Mutating a nanobody against a bacterial DUF7716 domain-containing protein

Target, a bacterial DUF7716 domain-containing protein: MKHNQSIKINDLIDFLKAQKKELTYCVYGKGSSDQATLKTDCVIDEYSEITDDDEEIFPKYITQNNLEFWFTDELLEDVTFNALKQKMSATNEEILKAIKHYNEYDSFMKL

Starting binder, a nanobody (VHH) of 120 residues: QLQLVESGGGLVQPGGSLRLSCEASGFIFSLSDMGWYRQAPGKQRELVAYITSSGSTTYADSVKGRFTISRDNAKNTVYLQMNSLRPEDTAIYYCAKKSRRSPRKVRIYWGKGTPVTVSS

This is the structural model for those sequences.
């Protein structure tokens, strides 16, 4: 995986299930993450910077393409690990549901 | 389900040594940054040391040269070796896992703490 990389959500989840991490990243997408499906495109990029004046500066590619912040790598990793520990056979659809649940409720979904 | 369990605290004389351990479960330890914090009575909790998933370390100025943080990914355990202990090191020591939820929001998971008393 690389920054500025566009991938399907399904492929992102497959990467998360492998439990291998090579860089720090956030996931960005068009519109709200609650509309995302496994076939939705997302973009891997750097964390935004927070300035001394408390302004948030997104990576250039994100701003240029009018993308919105969706998830951090750490949220995705924690949720995916939790889901698989509950159900080793959890599908990518179940994991996406768990990600959205955690993003909304700040708690792990019961599978 | 996420748990951090500290051990190794106790009473020790000035100049002595202690080794704290923190056994972690419920998350991917090898990908996580881990830290030790401490809180003396009536004071705010402060960072003592932290170690990244890649092994890079950071120390508070007050403990540099005396304390060493390390990790054993096979045992899901982070350690704090404390040497040349001083009375001002007396505190409850907490293991911590930070998890960034957004660029502005960090959730910190804490252990229950292990008390350390440095006294004659």

Every structure and binding effect described here is predicted by computation, not measured. Residues are numbered sequentially along each chain, not by an antibody scheme.

The site on the target mixes acidic residues (D54, E56, E74, D78, D106) with aromatic ones (Y47, F69, Y102). The binder meets them with its CDR3 loop, which is rich in arginine and lysine. The binder's CDR1 loop also takes part, resting I28 against target Q19 and F81, and L31 against target K21. Each variant is made from the running best and compared with it, beginning with the starting design.

1. Q: Would R100L be a predicted gain or loss for binding to the target? A: A large loss. Binder R100, in CDR3, lies against target Y47 and E74, and its backbone hydrogen-bonds to target T72 and E74. The leucine variant cannot be placed reliably on the target. Leucine is shorter and uncharged, so it may be a poor partner for this acidic spot.

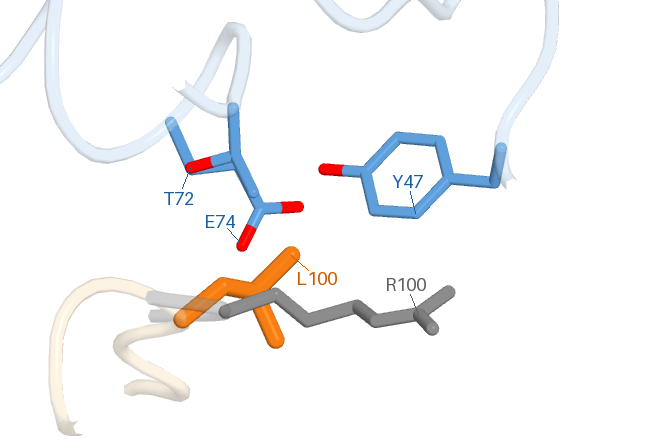
R100L laid onto the earlier design's pose, with the old side chain gray, the new one orange, and target Y47, T72 and E74 blue. The close-ups each come from a single predicted structure, whose polar contacts are dashed; the text follows the consensus of the predictions, so the two can differ.

2. Q: How does I28L/R100P rate: helps, hurts, or neutral? A: It is predicted to hurt badly. No dependable binding geometry emerges. Proline lacks a backbone NH and restricts the loop, which could disrupt the hydrogen bonds to target T72 and E74. I28L also reshapes the side chain facing target Q19 and F81, so the blame cannot be divided.

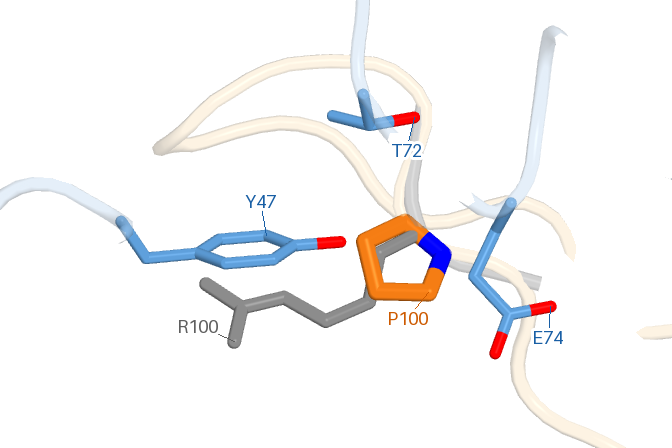
R100P beside target Y47, T72 and E74.

3. Q: What does F27R/R104A do to complex formation? A: It is predicted to be strongly disfavoured. Binder F27, in CDR1, only grazes target D78 and F81. Binder R104, in CDR3, leans on target I50, forms salt bridges with D54 and E56, and hydrogen-bonds to the D54 backbone. Alanine cannot supply those polar links, which may be why the complex becomes uncertain, though F27R could contribute.

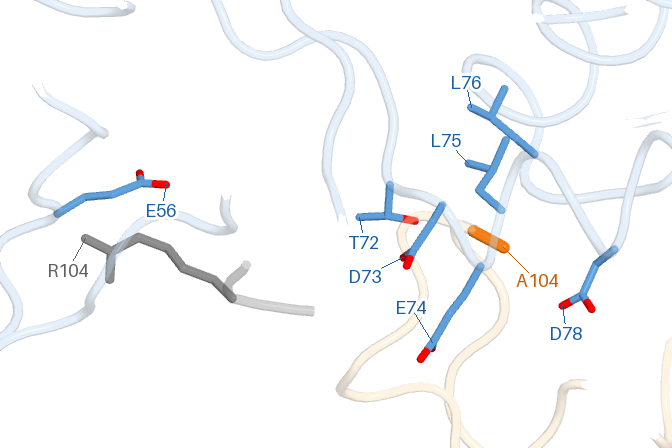
R104A laid onto the earlier design's pose, with target residues including E56, T72, E74 and D78.

4. Q: Which tag fits R107W: better, worse, or tie? A: Worse, by prediction. Binder R107, in CDR3, hydrogen-bonds to target Y102 and the backbone of target D106, and pairs with that aspartate's charge. With tryptophan, the binder's placement is unclear. A bulky neutral ring cannot form the salt bridge, a plausible source of the loss.

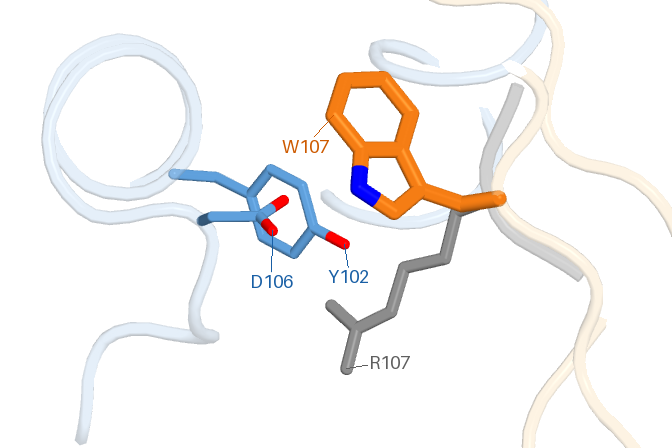
R107W laid onto the earlier design's pose, near target Y102 and D106.

5. Q: Is the S99T variant predicted to be the better binder here? A: No, it is predicted to be far worse. Binder S99, in CDR3, hydrogen-bonds to target D78. Threonine keeps a hydroxyl, yet gives no trustworthy model of the complex. Its extra methyl group may crowd a tight space or alter the loop's shape.

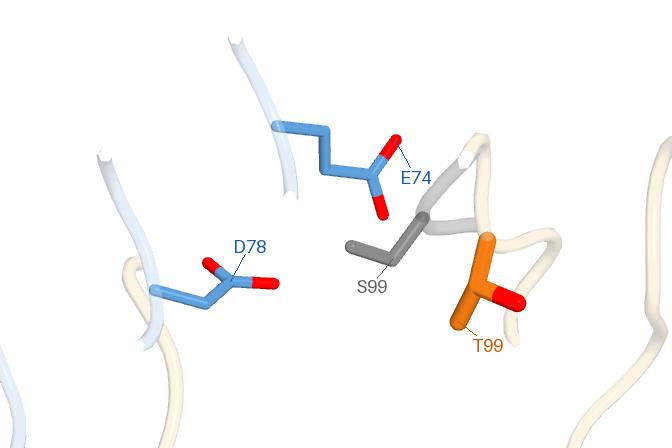
S99T with target E74 and D78.

6. Q: Would F27Y be a gain or a loss for binding? A: A predicted loss. Binder F27 brushes target D78 and F81, whereas tyrosine makes no lasting contact. Elsewhere, binder R101 loses its packing against target L75, and binder R107 its hydrogen bond to target Y102. This suggests that one added hydroxyl in CDR1 can disturb how CDR3 sits.

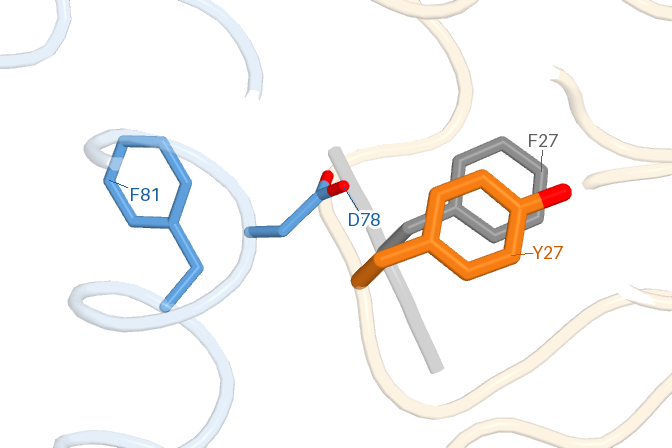
F27Y with target D78 and F81.

7. Q: Does R100A/R101F help, hurt, or make no difference? A: It is expected to hurt greatly. In the running best, binder R101 nestles against target L75 and Y102, hydrogen-bonds to Y102 and forms a salt bridge with target D78. Phenylalanine could offer only the packing, while alanine removes most of the side chain lying on target Y47 and E74. The variant finds no convincing fit, and either mutation could be responsible.

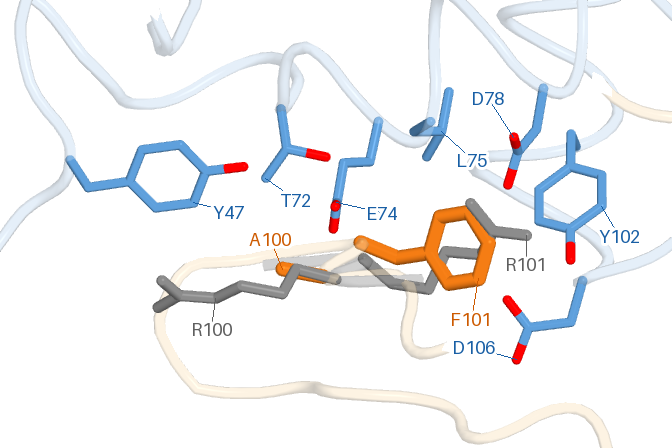
R100A/R101F with target residues including Y47, E74, L75, D78 and Y102.

8. Q: What is the outcome of G26I/R100S for complex formation? A: It is predicted to be heavily disfavoured. Binder G26, in CDR1, skims target F81 and K85, and isoleucine adds bulk there while reducing backbone freedom. Serine at binder position 100 has little reach toward target Y47 and E74. The new contacts cannot be read with confidence, though the result matches the earlier replacements of R100.

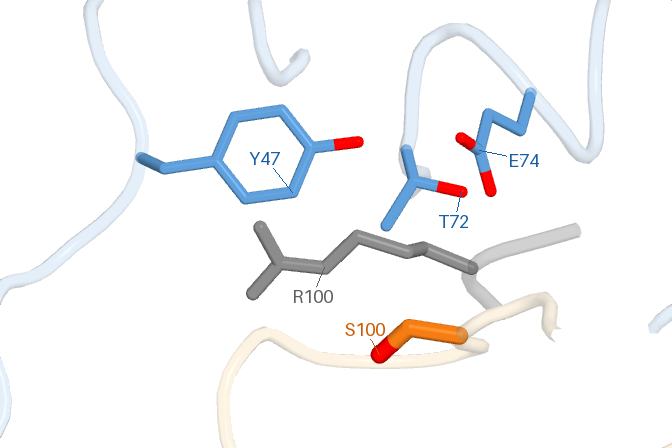
R100S with target Y47, T72 and E74.

9. Q: Is S54Y tagged better, worse, or tie? A: Worse, as computed. Binder S54, in CDR2, has no consistent contact with the target, and tyrosine only just reaches target E22. The larger side chain gains little, and the contacts do not explain the decline.

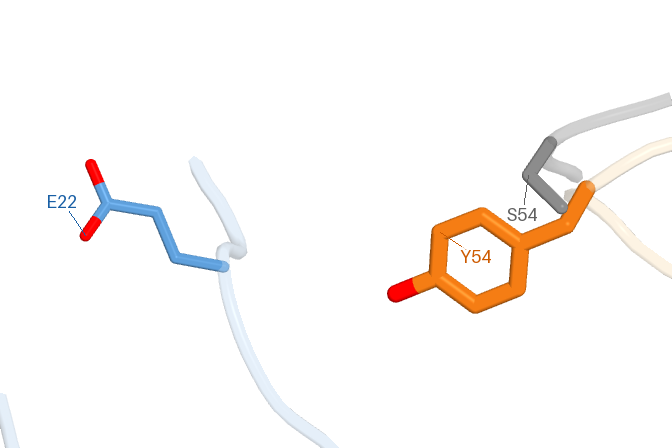
S54Y with target E22.

10. Q: Is K105R predicted to make the better binder? A: No, a much worse one. Binder K105, in CDR3, makes only glancing contact with target D106, yet the arginine variant has no reliable bound position. The charge is unchanged, so the broader tip of arginine may be the difficulty, but so faint a contact does not account for so large an effect.

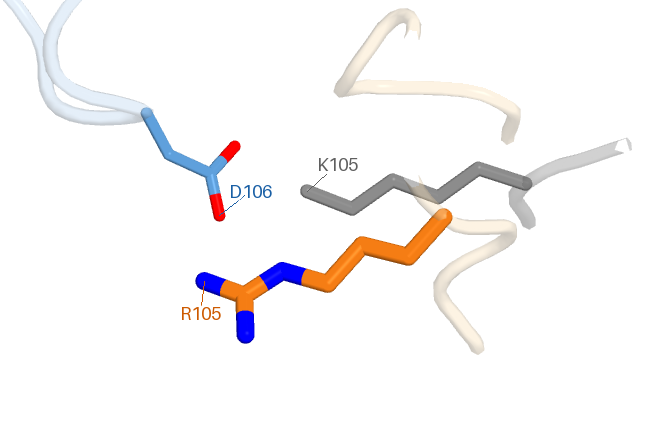
K105R laid onto the earlier design's pose, near target D106.

11. Q: Is R104Y a gain or a loss for binding to the target? A: A large predicted loss. Tyrosine might still cover target I50, but it cannot replace arginine's salt bridges to target D54 and E56, and the modelled complex becomes doubtful. This variant isolates binder position 104 and suggests that positive charge matters there.

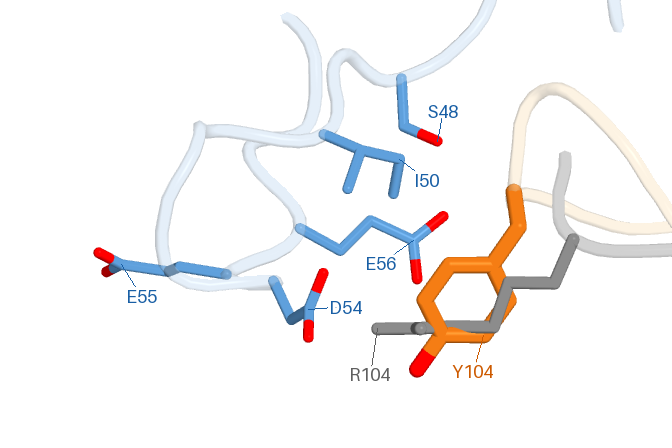
R104Y with target S48, I50, D54, E55 and E56.

12. Q: What rating does R100T get: helps, hurts, or neutral? A: It hurts severely in the prediction. Arginine stretches along target Y47 and E74, while the threonine variant settles into no clear arrangement. A small polar residue thus fails here as hydrophobic leucine does, pointing to a need for arginine's length, its charge, or both.

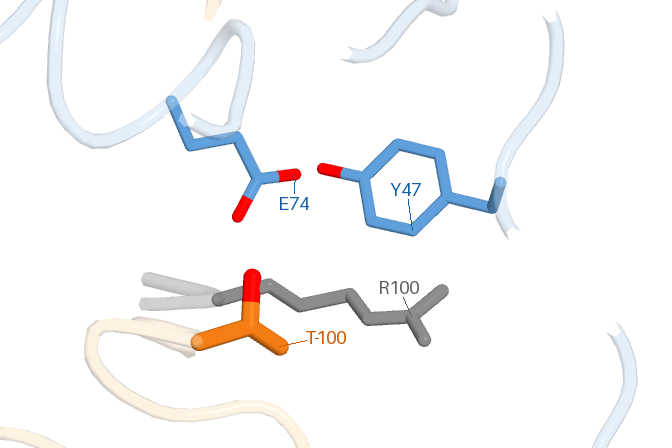
R100T laid onto the earlier design's pose, near target Y47 and E74.

13. Q: How does F27R/K105R affect complex formation? A: It is predicted to be sharply disfavoured. The original residues sit at the fringe, binder F27 by target D78 and F81, and binder K105 by target D106. Where the arginines would lie is uncertain. K105R is very damaging alone, so this shows only that extra positive charge at position 27 does not rescue it.

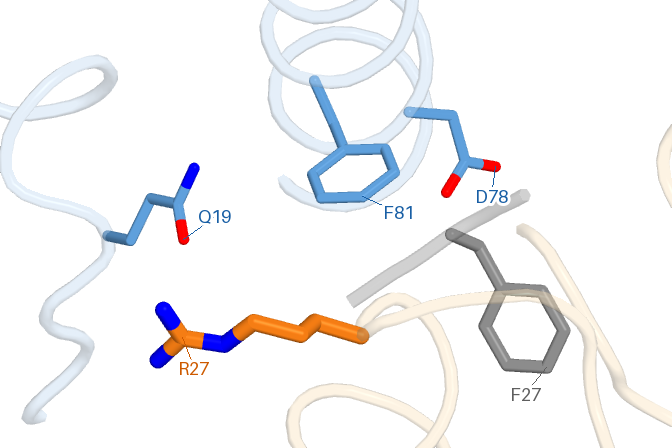
F27R laid onto the earlier design's pose, near target Q19, D78 and F81.

14. Q: Is the L31Y variant predicted to be the better binder here? A: Yes, it is predicted to be better. Binder L31, in CDR1, rests only on target K21. Tyrosine keeps that contact, extends to target Q19 and E77, and hydrogen-bonds to the backbone of Q19 and K21. A ring tipped with a hydroxyl seems to suit this polar patch, since it can both cover surface and bond to it. L31Y is carried forward as the running best.

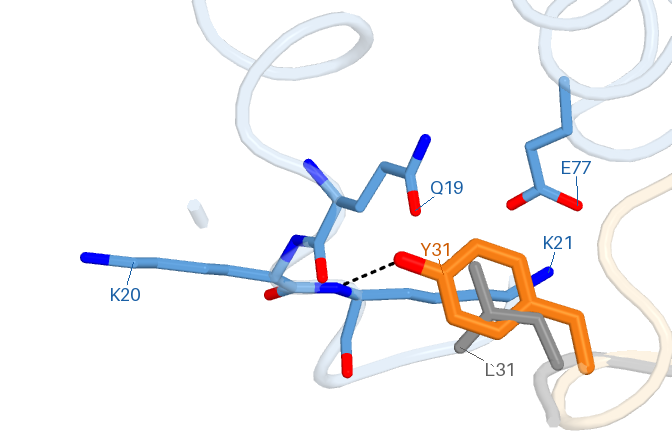
L31Y with target Q19, K20, K21 and E77.

15. Q: Would F27M/S102L be a gain or a loss for binding? A: A large loss is predicted. Binder S102, in CDR3, sits against target F69, but leucine lies against target Y102 and D106 instead, and the binder shifts. Methionine loses the light contact of binder F27 with target D78 and F81. Binder K97 trades its salt bridge from target D78 to E74, and binder R101 picks up target T72 and E74. Meanwhile binder I28 leaves target Q19, and binder Y31 loses its hydrogen bond to target K21. Leucine may be too large for the space by F69, though neither mutation is tested alone.

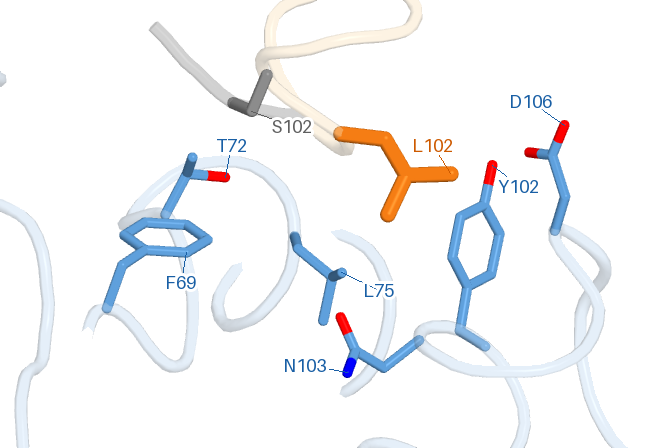
S102L with target residues including F69, Y102 and D106.

16. Q: How does R100P/R104A rate: helps, hurts, or neutral? A: It is predicted to hurt a great deal. In the running best, binder R100 has a salt bridge to target E74 on top of its earlier contacts, and binder R104 still pairs with target D54 and E56. The variant yields no credible complex, probably because it gives up positive partners for both acidic spots.

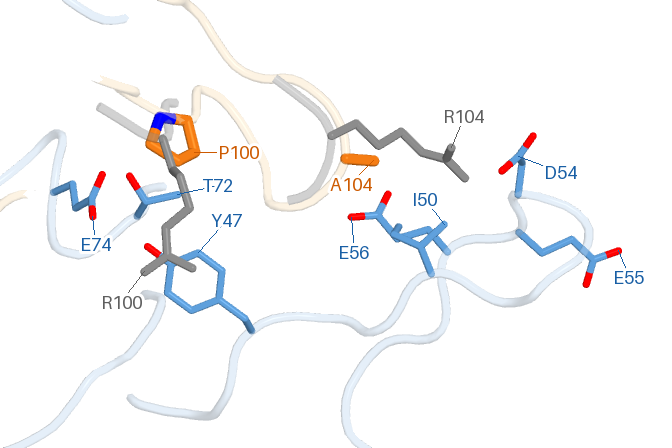
R100P/R104A with target residues including Y47, I50, D54, E56 and E74.

17. Q: What does S99A/Y109F do to complex formation? A: It is predicted to be favoured. Each CDR3 mutation removes a hydroxyl and its hydrogen bond, from binder S99 to target D78 and from binder Y109 to target Y102. Alanine now lightly touches target E74 and D78, and phenylalanine does the same with target Y102 and F108. These contacts do not explain the gain, and neither mutation can be credited alone. Perhaps the bonds do not repay the cost of taking the hydroxyls out of water. Both mutations join the running best.

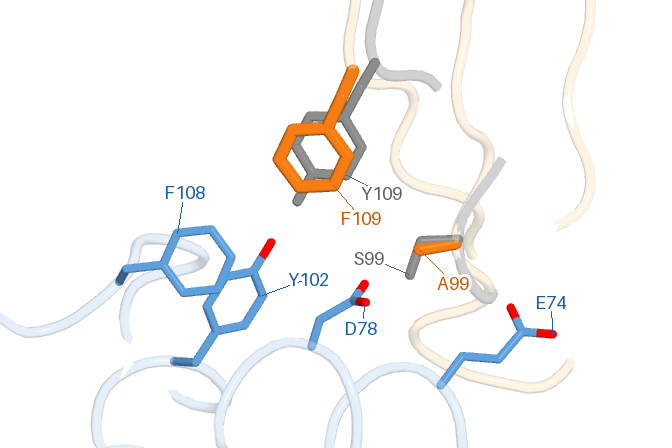
S99A/Y109F with target E74, D78, Y102 and F108.

The overall best is L31Y/S99A/Y109F, which is predicted to bind far better than the starting design and has a confidently modelled interface.

Final sequence: QLQLVESGGGLVQPGGSLRLSCEASGFIFSYSDMGWYRQAPGKQRELVAYITSSGSTTYADSVKGRFTISRDNAKNTVYLQMNSLRPEDTAIYYCAKKARRSPRKVRIFWGKGTPVTVSS

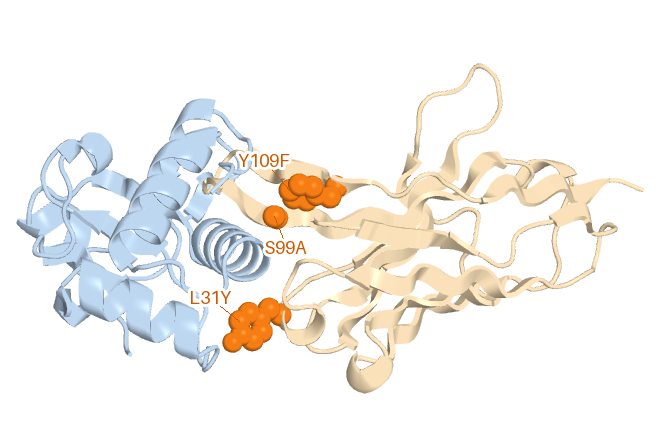
The whole final complex, with the target pale blue, the binder pale orange, and the side chains from L31Y/S99A/Y109F as orange spheres.

Against this target, the predictions favour a positively charged CDR3 whose long side chains both pack and pair with acids. Binder R100 lies on target Y47 and pairs with E74, binder R101 lies on target L75 and Y102 and shares D78 with binder K97, and binder R104 covers target I50 while pairing with D54 and E56. Binder R107 hydrogen-bonds to target Y102 and is preferred over tryptophan.

Between these, compact residues appear to fit, with binder S102 and P103 against target F69, and serine or alanine at binder position 99. Phenylalanine at binder position 109 is favoured in company with that alanine. In CDR1, binder I28 supplies hydrophobic contact with target F81, and the predictions prefer tyrosine at binder position 31, where it reaches the backbone of target Q19 and K21.

The predictions argue against replacing the interface arginines, branching the side chain at binder position 99, or putting tyrosine at binder position 27 or 54. Bulk at binder position 102 is suspect too. Even conservative mutations need checking, since S99T and K105R each bring a large predicted loss.